The target is the type II secretion system protein E domain-containing protein of Clostridium chromiireducens.

Target sequence: MKEYKIEDVDLKIAKSLKREICEKYKIVPIGEDANSIIVLSIEDSQEANDYLKFIYNKNVSVVKIEESNYEHLKNIIFGEENRDLQDVIIFNAIDKKASDIHFEPQGNCIYVRYRINGSLVVVHKIDFNEYTSLVSRIKIKANMDITEKRRPQDGKIIVDYNDLKYDLRISSIPVVYGELLDF

Starting binder sequence: MTIKEIKEEFEKMNPEEREKLYNEILEEFIDAGDKDHDYYMKLFSELSPFTSGGLVLLIRIKIEGEEQ

Structure prediction before any mutation:
């Protein structure tokens, strides 16, 4: 079996492991039989297998899953936890070799674009409430002024991802709206 | 054009014209990548409108040097 369908996941088993552990090892338990716990995993890890064997007191049967399918399943099991939205977007940009991430208000939503090989492509749309929270979290991490909304600002964040350090230069530019009465 | 010259033209404009020009400059900045970053940030500071509805956020990503 090379893939697992979402409807085959035993949500009771999937929720029996803390979200933080699932994220640390990139795994999700999805079912069990008498002798084994069945675990979807992006990559095999002896550390993860040893931990799971200890926790469940069963052998571990690993089925490989693609990263995109893992992220989808994680969101179904745990619901969206918005505290990490900027990390999802930033790490996805790094995985796609993007040089830039742009968050641009467009009507009633925010377009997220990546610059990949010099071209800007829209990759996500997020709502204003999510964006407001995301901006605040980024400004705090970048040591920028979250109360300054009228002037452009620059900041810097260093992130560790896949054993590499990335230097993120953050710029915020106020947007001029002709009809700000909706706010 | 210099920032001073652009600001002088901006100040002669009505609010609709100001908004249009500011958004055109913003699109230039977004399309420019890292080119002339300090010039654009200075320009936005001089032209800064005082409305607060939203914000463009730009993140530029570089790998810190990795020694092989």
């Amino acid at each position: 079996m090379k893939e697992y369908k979402i409807e085959d996941v035993d949500l009771k088993i999937a929720k029996s492991l803390k979200r933080e552990i699932c994220e640390k090892y990139k795994i999700v338990p999805i079912g069990e039989d008498a002798n084994s716990i069945i675990v979807l995993s992006i990559e095999d890890s002896q550390e993860a297998n040893d931990y799971l064997k200890f926790i469940y007191n069963k052998n571990v049967s690993v089925v490989k899953i693609e990263e995109s399918n893992y992220e989808h399943l994680k969101n179904i099991i745990f619901g969206e936890e918005n505290r990490d939205l900027q990390d999802v977007i930033i790490f996805n940009a790094i995985d796609k070799k993007a040089s830039d991430i742009h968050f641009e208000p467009q009507g009633n939503c925010i377009y997220v674009r990546y610059r990949i090989n010099g071209s800007l492509v829209v990759v996500h749309k997020i709502d204003f409430n999510e964006y407001t929270s995301l901006v605040s979290r980024i400004k705090i991490k970048a040591n920028m002024d979250i109360t300054e909304k009228r002037r452009p600002q620059d900041g810097k964040i260093i992130v560790d991802y896949n054993d590499l350090k990335y230097d993120l230069r953050i710029s915020s530019i106020p947007v001029v709206y002709g009809e700000l009465l909706d706010f | 054009m210099t920032i001073k010259e652009i600001k002088e033209e901006f100040e002669k404009m009505n609010p609709e014209e100001r908004e249009k020009l500011y958004n055109e400059i913003l699109e230039e900045f977004i399309d420019a990548g890292d080119k002339d970053h300090d010039y654009y940030m200075k320009l936005f500071s001089e032209l800064s409108p005082f409305t607060s509805g939203g914000l463009v956020l730009l993140i530029r990503i570089k790998i810190e040097g990795e020694e092989q």

Every structure and effect described here comes from computer prediction, not measurement.

## Candidate 1: L55Y

Problem. Leu55, in the binder's strand, lies against target Ser172, Ile173 and Pro174. Is L55Y predicted to be deleterious to binding?

Solution. No, it is neutral, and the starting design remains the incumbent. Tyrosine leaves those partners to touch target Lys149 and hydrogen-bond to the Glu148 backbone, apparently an even trade.

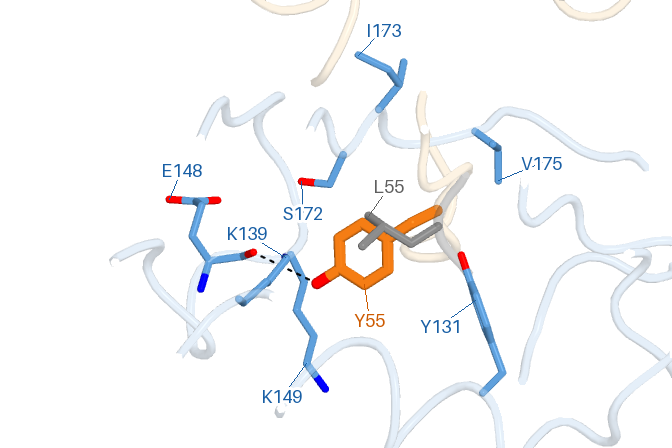
L55Y near target Glu148, Lys149 and Ser172, with the old side chain gray, the new one orange and target residues blue. In every panel, a dashed line is a polar contact in that particular model; the description keeps to bonds found in a majority of the models.

## Candidate 2: L57F

Problem. The binder's strand residue Leu57 nestles among target Phe103, Ile138, Ile170 and Ser172. Is L57F positive, negative or null for predicted affinity?

Solution. Negative, most likely. The ring additionally reaches target Tyr131, Val135 and Lys139, but binder Leu55 loses Ser172 and Ile173. Extra bulk probably disturbs the strand's fit.

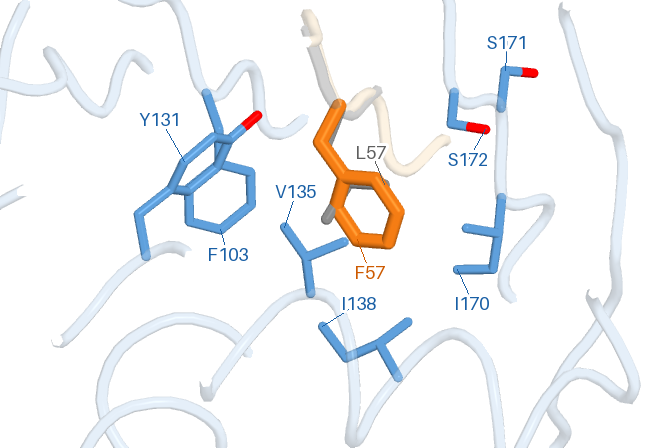
L57F among target Phe103, Tyr131, Val135 and Ile138.

## Candidate 3: I63K

Problem. Ile63, ending the binder's strand, touches target Tyr166. Is predicted binding better after I63K, or not?

Solution. Better, yes, and this becomes the incumbent. Lysine keeps Tyr166 and adds target Leu164. No salt bridge appears, so the gain may come from its long hydrocarbon stem lying across both while the charge stays in water.

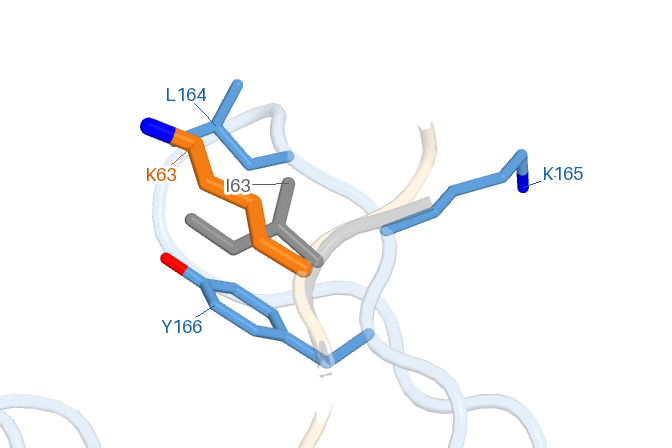
I63K beside target Leu164 and Tyr166.

## Candidate 4: L58F

Problem. Binder Leu58 rests on target His102 and pairs its backbone with Ser171. Is the design expected to bind worse than the incumbent after L58F?

Solution. No, about the same, so Leu58 stays. Phenylalanine keeps both contacts and gains target Ile173, which binder Leu55 loses. This side of the strand seems to accept bulk without rewarding it.

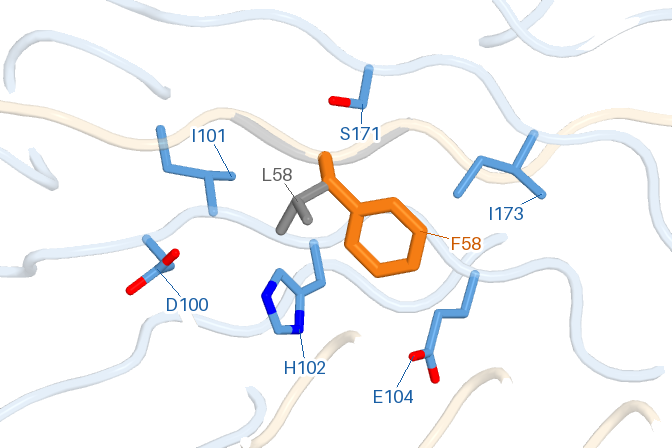
L58F near target His102, Ser171 and Ile173.

## Candidate 5: M41N

Problem. Met41, in the binder's third helix, covers target Pro152, Gln153 and Asp154. Is M41N bad news for modelled binding?

Solution. Yes, it suffers. Asparagine hydrogen-bonds to Asp154 but gives up the packing, and binder Ser45 slips off Pro152. A short polar group seems a poor substitute for methionine's flexible, nonpolar surface.

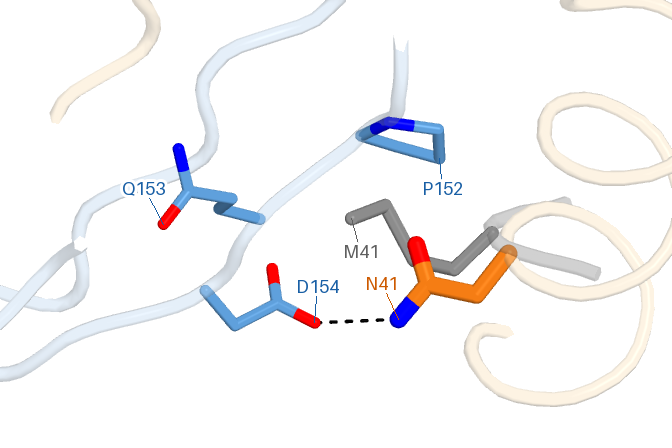
M41N facing target Pro152, Gln153 and Asp154.

## Candidate 6: S45E

Problem. A turn further along that helix, binder Ser45 touches target Pro152. Is predicted binding impaired by S45E?

Solution. Not at all; it is enhanced, and S45E joins I63K in the incumbent. Glutamate retains Pro152 and forms a salt bridge with target Arg151. A longer side chain able to engage that arginine is the likely benefit.

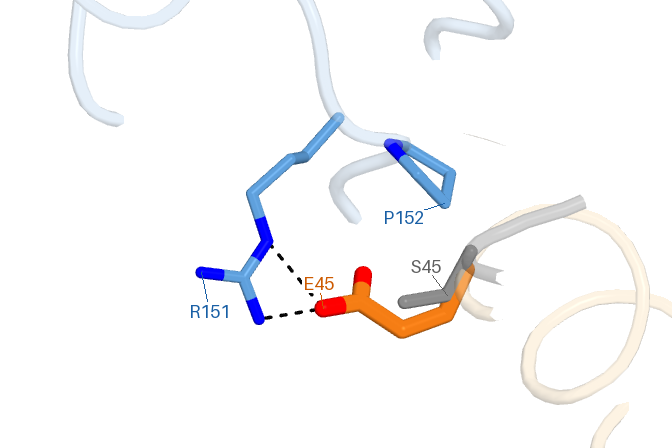
S45E beside target Arg151 and Pro152.

## Candidate 7: L55R

Problem. Binder Leu55 still sits against target Ser172, Ile173 and Pro174. Is L55R deleterious to computed binding?

Solution. Yes, deleterious. Arginine abandons those residues for target Val135 and brings its positive charge near Lys139. Tyrosine gave up the same packing harmlessly, so repulsion without a compensating hydrogen bond is a plausible cause.

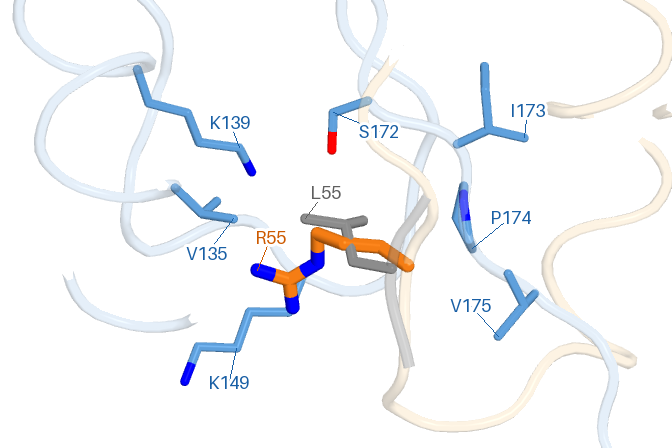
L55R near target Val135, Lys139 and Ser172.

## Candidate 8: I59P

Problem. In mid-strand, binder Ile59 fills a hydrophobic patch formed by target Ile90, Ile101, Phe103, Leu168 and Ile170. Does I59P rate as positive, negative or null for predicted affinity?

Solution. Strongly negative, most likely. Proline no longer reaches Ile90 or Leu168, and binder Leu57 loses its backbone bond to Phe103. Short and lacking a backbone NH, proline probably spoils both packing and strand pairing.

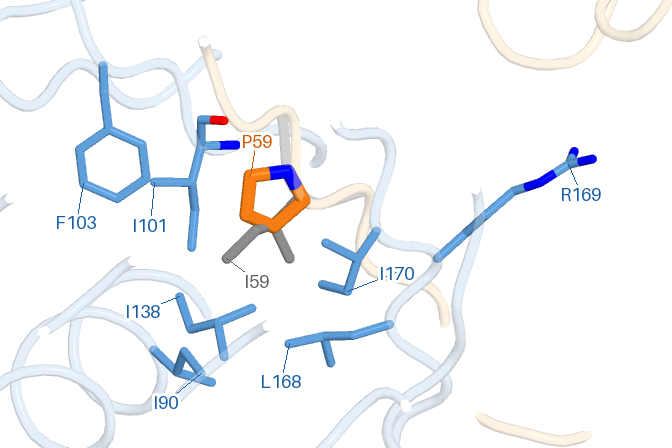
I59P among target Ile90, Ile101, Phe103 and Leu168.

## Candidate 9: Y22I

Problem. Tyr22, in the binder's second helix, lies along target Pro174, Val175 and Val176, hydrogen-bonding to the Pro174 backbone. Does modelled binding improve with Y22I?

Solution. It is essentially unchanged, and Tyr22 stays. Isoleucine touches only Val175, but binder Ser48 now bonds to the Pro174 backbone and binder Phe44 reaches Val175. These residues may make up the loss.

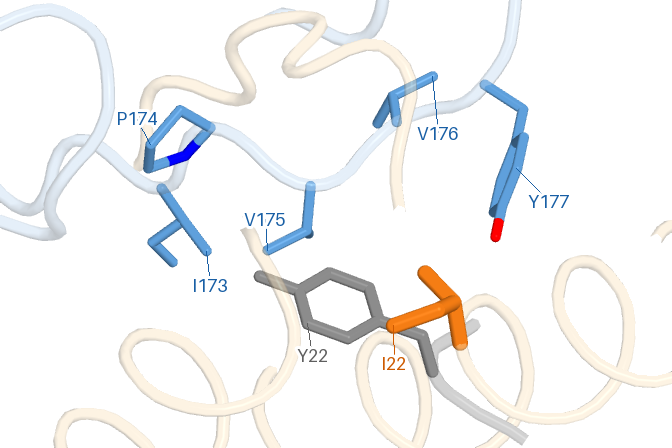
Y22I beside target Pro174, Val175 and Val176.

## Candidate 10: L58P

Problem. Binder Leu58 contacts target His102 with its side chain and Ser171 with its backbone. Is an L58P binder predicted to be worse than the incumbent?

Solution. Yes, it binds worse in the model. Proline keeps a backbone bond to Ser171 but trades His102 for packing against Ser171 and Ile173. Binder Leu57 also loses its bonds to target Phe103 and Tyr131. Since phenylalanine was tolerated, backbone distortion is the likely fault.

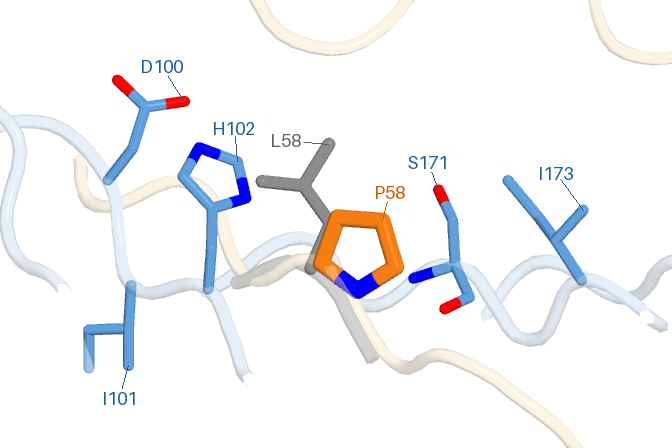
L58P near target His102, Ser171 and Ile173.

## Candidate 11: I30Y

Problem. Ile30, in the binder's second helix, touches target His102, and its backbone bonds to Arg115. Does I30Y spell trouble for predicted binding?

Solution. No, good news: it rises, and the incumbent takes on I30Y. Tyrosine stays on His102 and hydrogen-bonds to target Glu104, while the Arg115 bond disappears. The ring, the hydroxyl or both could be responsible.

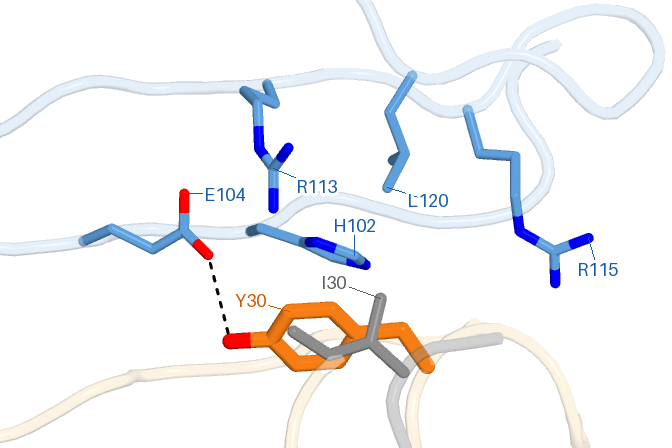
I30Y near target His102, Glu104 and Arg115.

## Candidate 12: L57Y

Problem. Binder Leu57 occupies the pocket lined by target Phe103, Ile138, Ile170 and Ser172. Is L57Y expected to impair binding?

Solution. Yes, it is. Tyrosine turns toward target Tyr131 and Val135 and hydrogen-bonds to Lys139, losing its packing with Phe103, Ile138 and Ile170. With phenylalanine also worse, the pocket appears to suit a compact aliphatic group better than a ring.

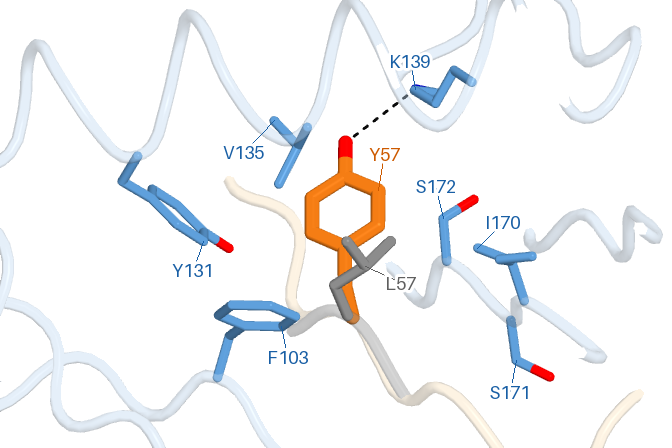
L57Y among target Phe103, Tyr131, Val135 and Lys139.

## Candidate 13: F50L

Problem. Phe50, in the binder's third helix, only grazes target Val176. Is F50L deleterious to predicted binding?

Solution. Yes, severely. Leucine grazes Val176 too, so direct contacts do not explain the drop. Elsewhere, binder Pro15 and Glu19 lose packing against the target's Tyr177–Gly178 loop. The ring may brace the binder's own helices in position.

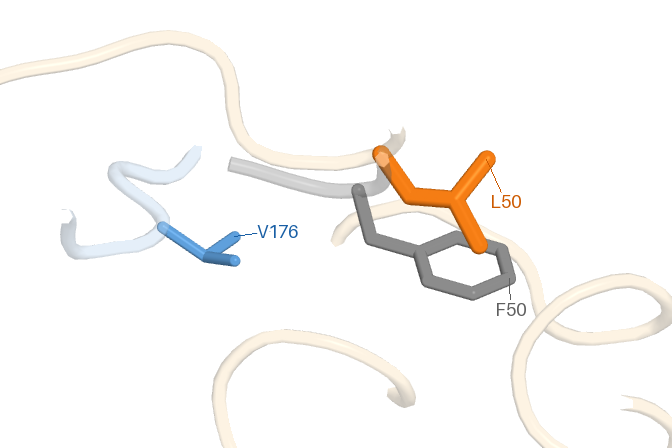
F50L near target Val176.

## Candidate 14: E45Y

Problem. Binder Glu45 makes a salt bridge with target Arg151 and touches Pro152. Is E45Y positive, negative or null for computed affinity?

Solution. Null, most likely, so Glu45 is retained. Tyrosine hydrogen-bonds to Arg151 and lies against both it and Pro152. Negative charge thus seems optional, provided the side chain engages the arginine well.

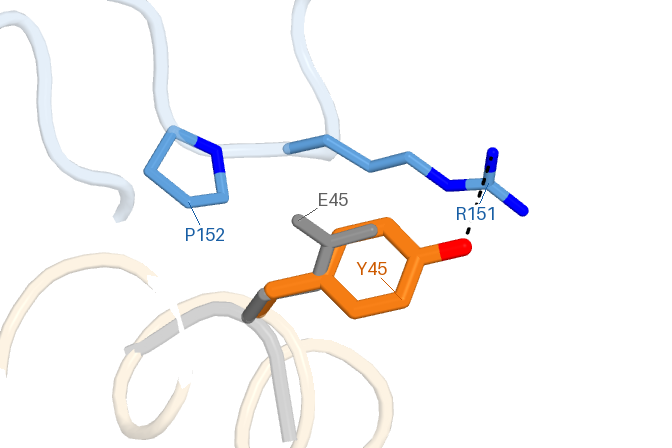
E45Y beside target Arg151 and Pro152.

## Candidate 15: Y30F

Problem. Binder Tyr30 leans on target His102 and hydrogen-bonds to Glu104. Is binding expected to be better after Y30F, or not?

Solution. Not better; about the same, and Tyr30 remains. Phenylalanine keeps His102, loses the Glu104 bond and restores the backbone bond to target Arg115. This suggests that the ring, more than the hydroxyl, accounts for the advantage over isoleucine.

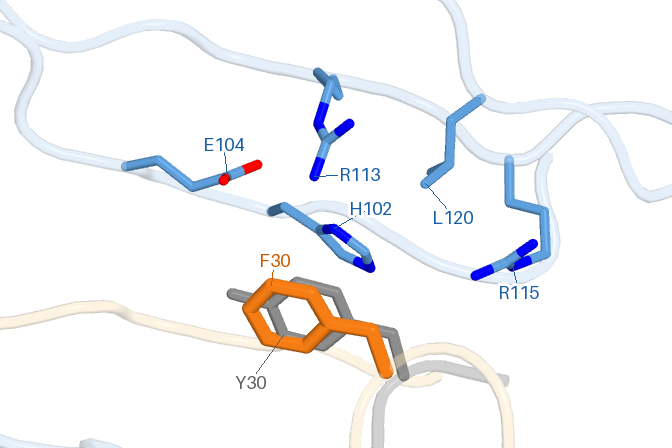
Y30F near target His102, Glu104 and Arg115.

## Candidate 16: F29L

Problem. Phe29, in the binder's second helix, presses against target Ile173. Does F29L make a worse binder than the incumbent, as modelled?

Solution. Yes, it does. Leucine scarcely reaches Ile173, and binder His37 and Met41 lose their packing against target Asp154. The larger ring probably fills the gap and helps seat the helices.

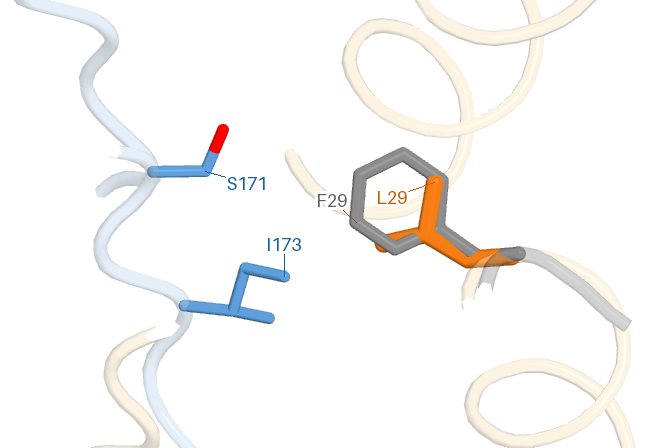
F29L near target Ser171 and Ile173.

## The resulting design

The best design carries I30Y/S45E/I63K. It is predicted to bind far better than the starting design, with a confidently modelled interface.

Final binder sequence: MTIKEIKEEFEKMNPEEREKLYNEILEEFYDAGDKDHDYYMKLFEELSPFTSGGLVLLIRIKKEGEEQ

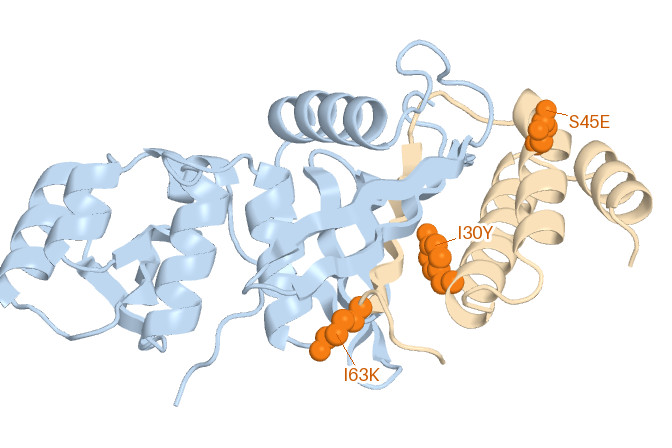
The final complex, with the target pale blue, the binder pale orange and the side chains that differ from the start as orange spheres.

## What the target wants

The predictions favor a binder strand that pairs on one side with target Ser99 to Phe103 and on the other with Lys165 to Ile173. Aliphatic side chains at binder positions 57, 59 and 61 meet the hydrophobic surface there, and Lys63 extends the packing to target Leu164. Leucine or tyrosine serves at binder position 55, and leucine or phenylalanine at 58.

On the binder's helices, they favor phenylalanine at 29 against target Ile173, an aromatic ring at 30 against His102, methionine at 41 over Pro152 to Asp154, and glutamate or tyrosine at 45 for Arg151. Binder Phe50 is worth keeping despite its slight contact, whereas position 22 tolerates isoleucine.

The predictions disfavor proline within the binder's strand, rings at 57, arginine at 55 near target Lys139, a short polar residue at 41, and shrinking either Phe29 or Phe50 to leucine.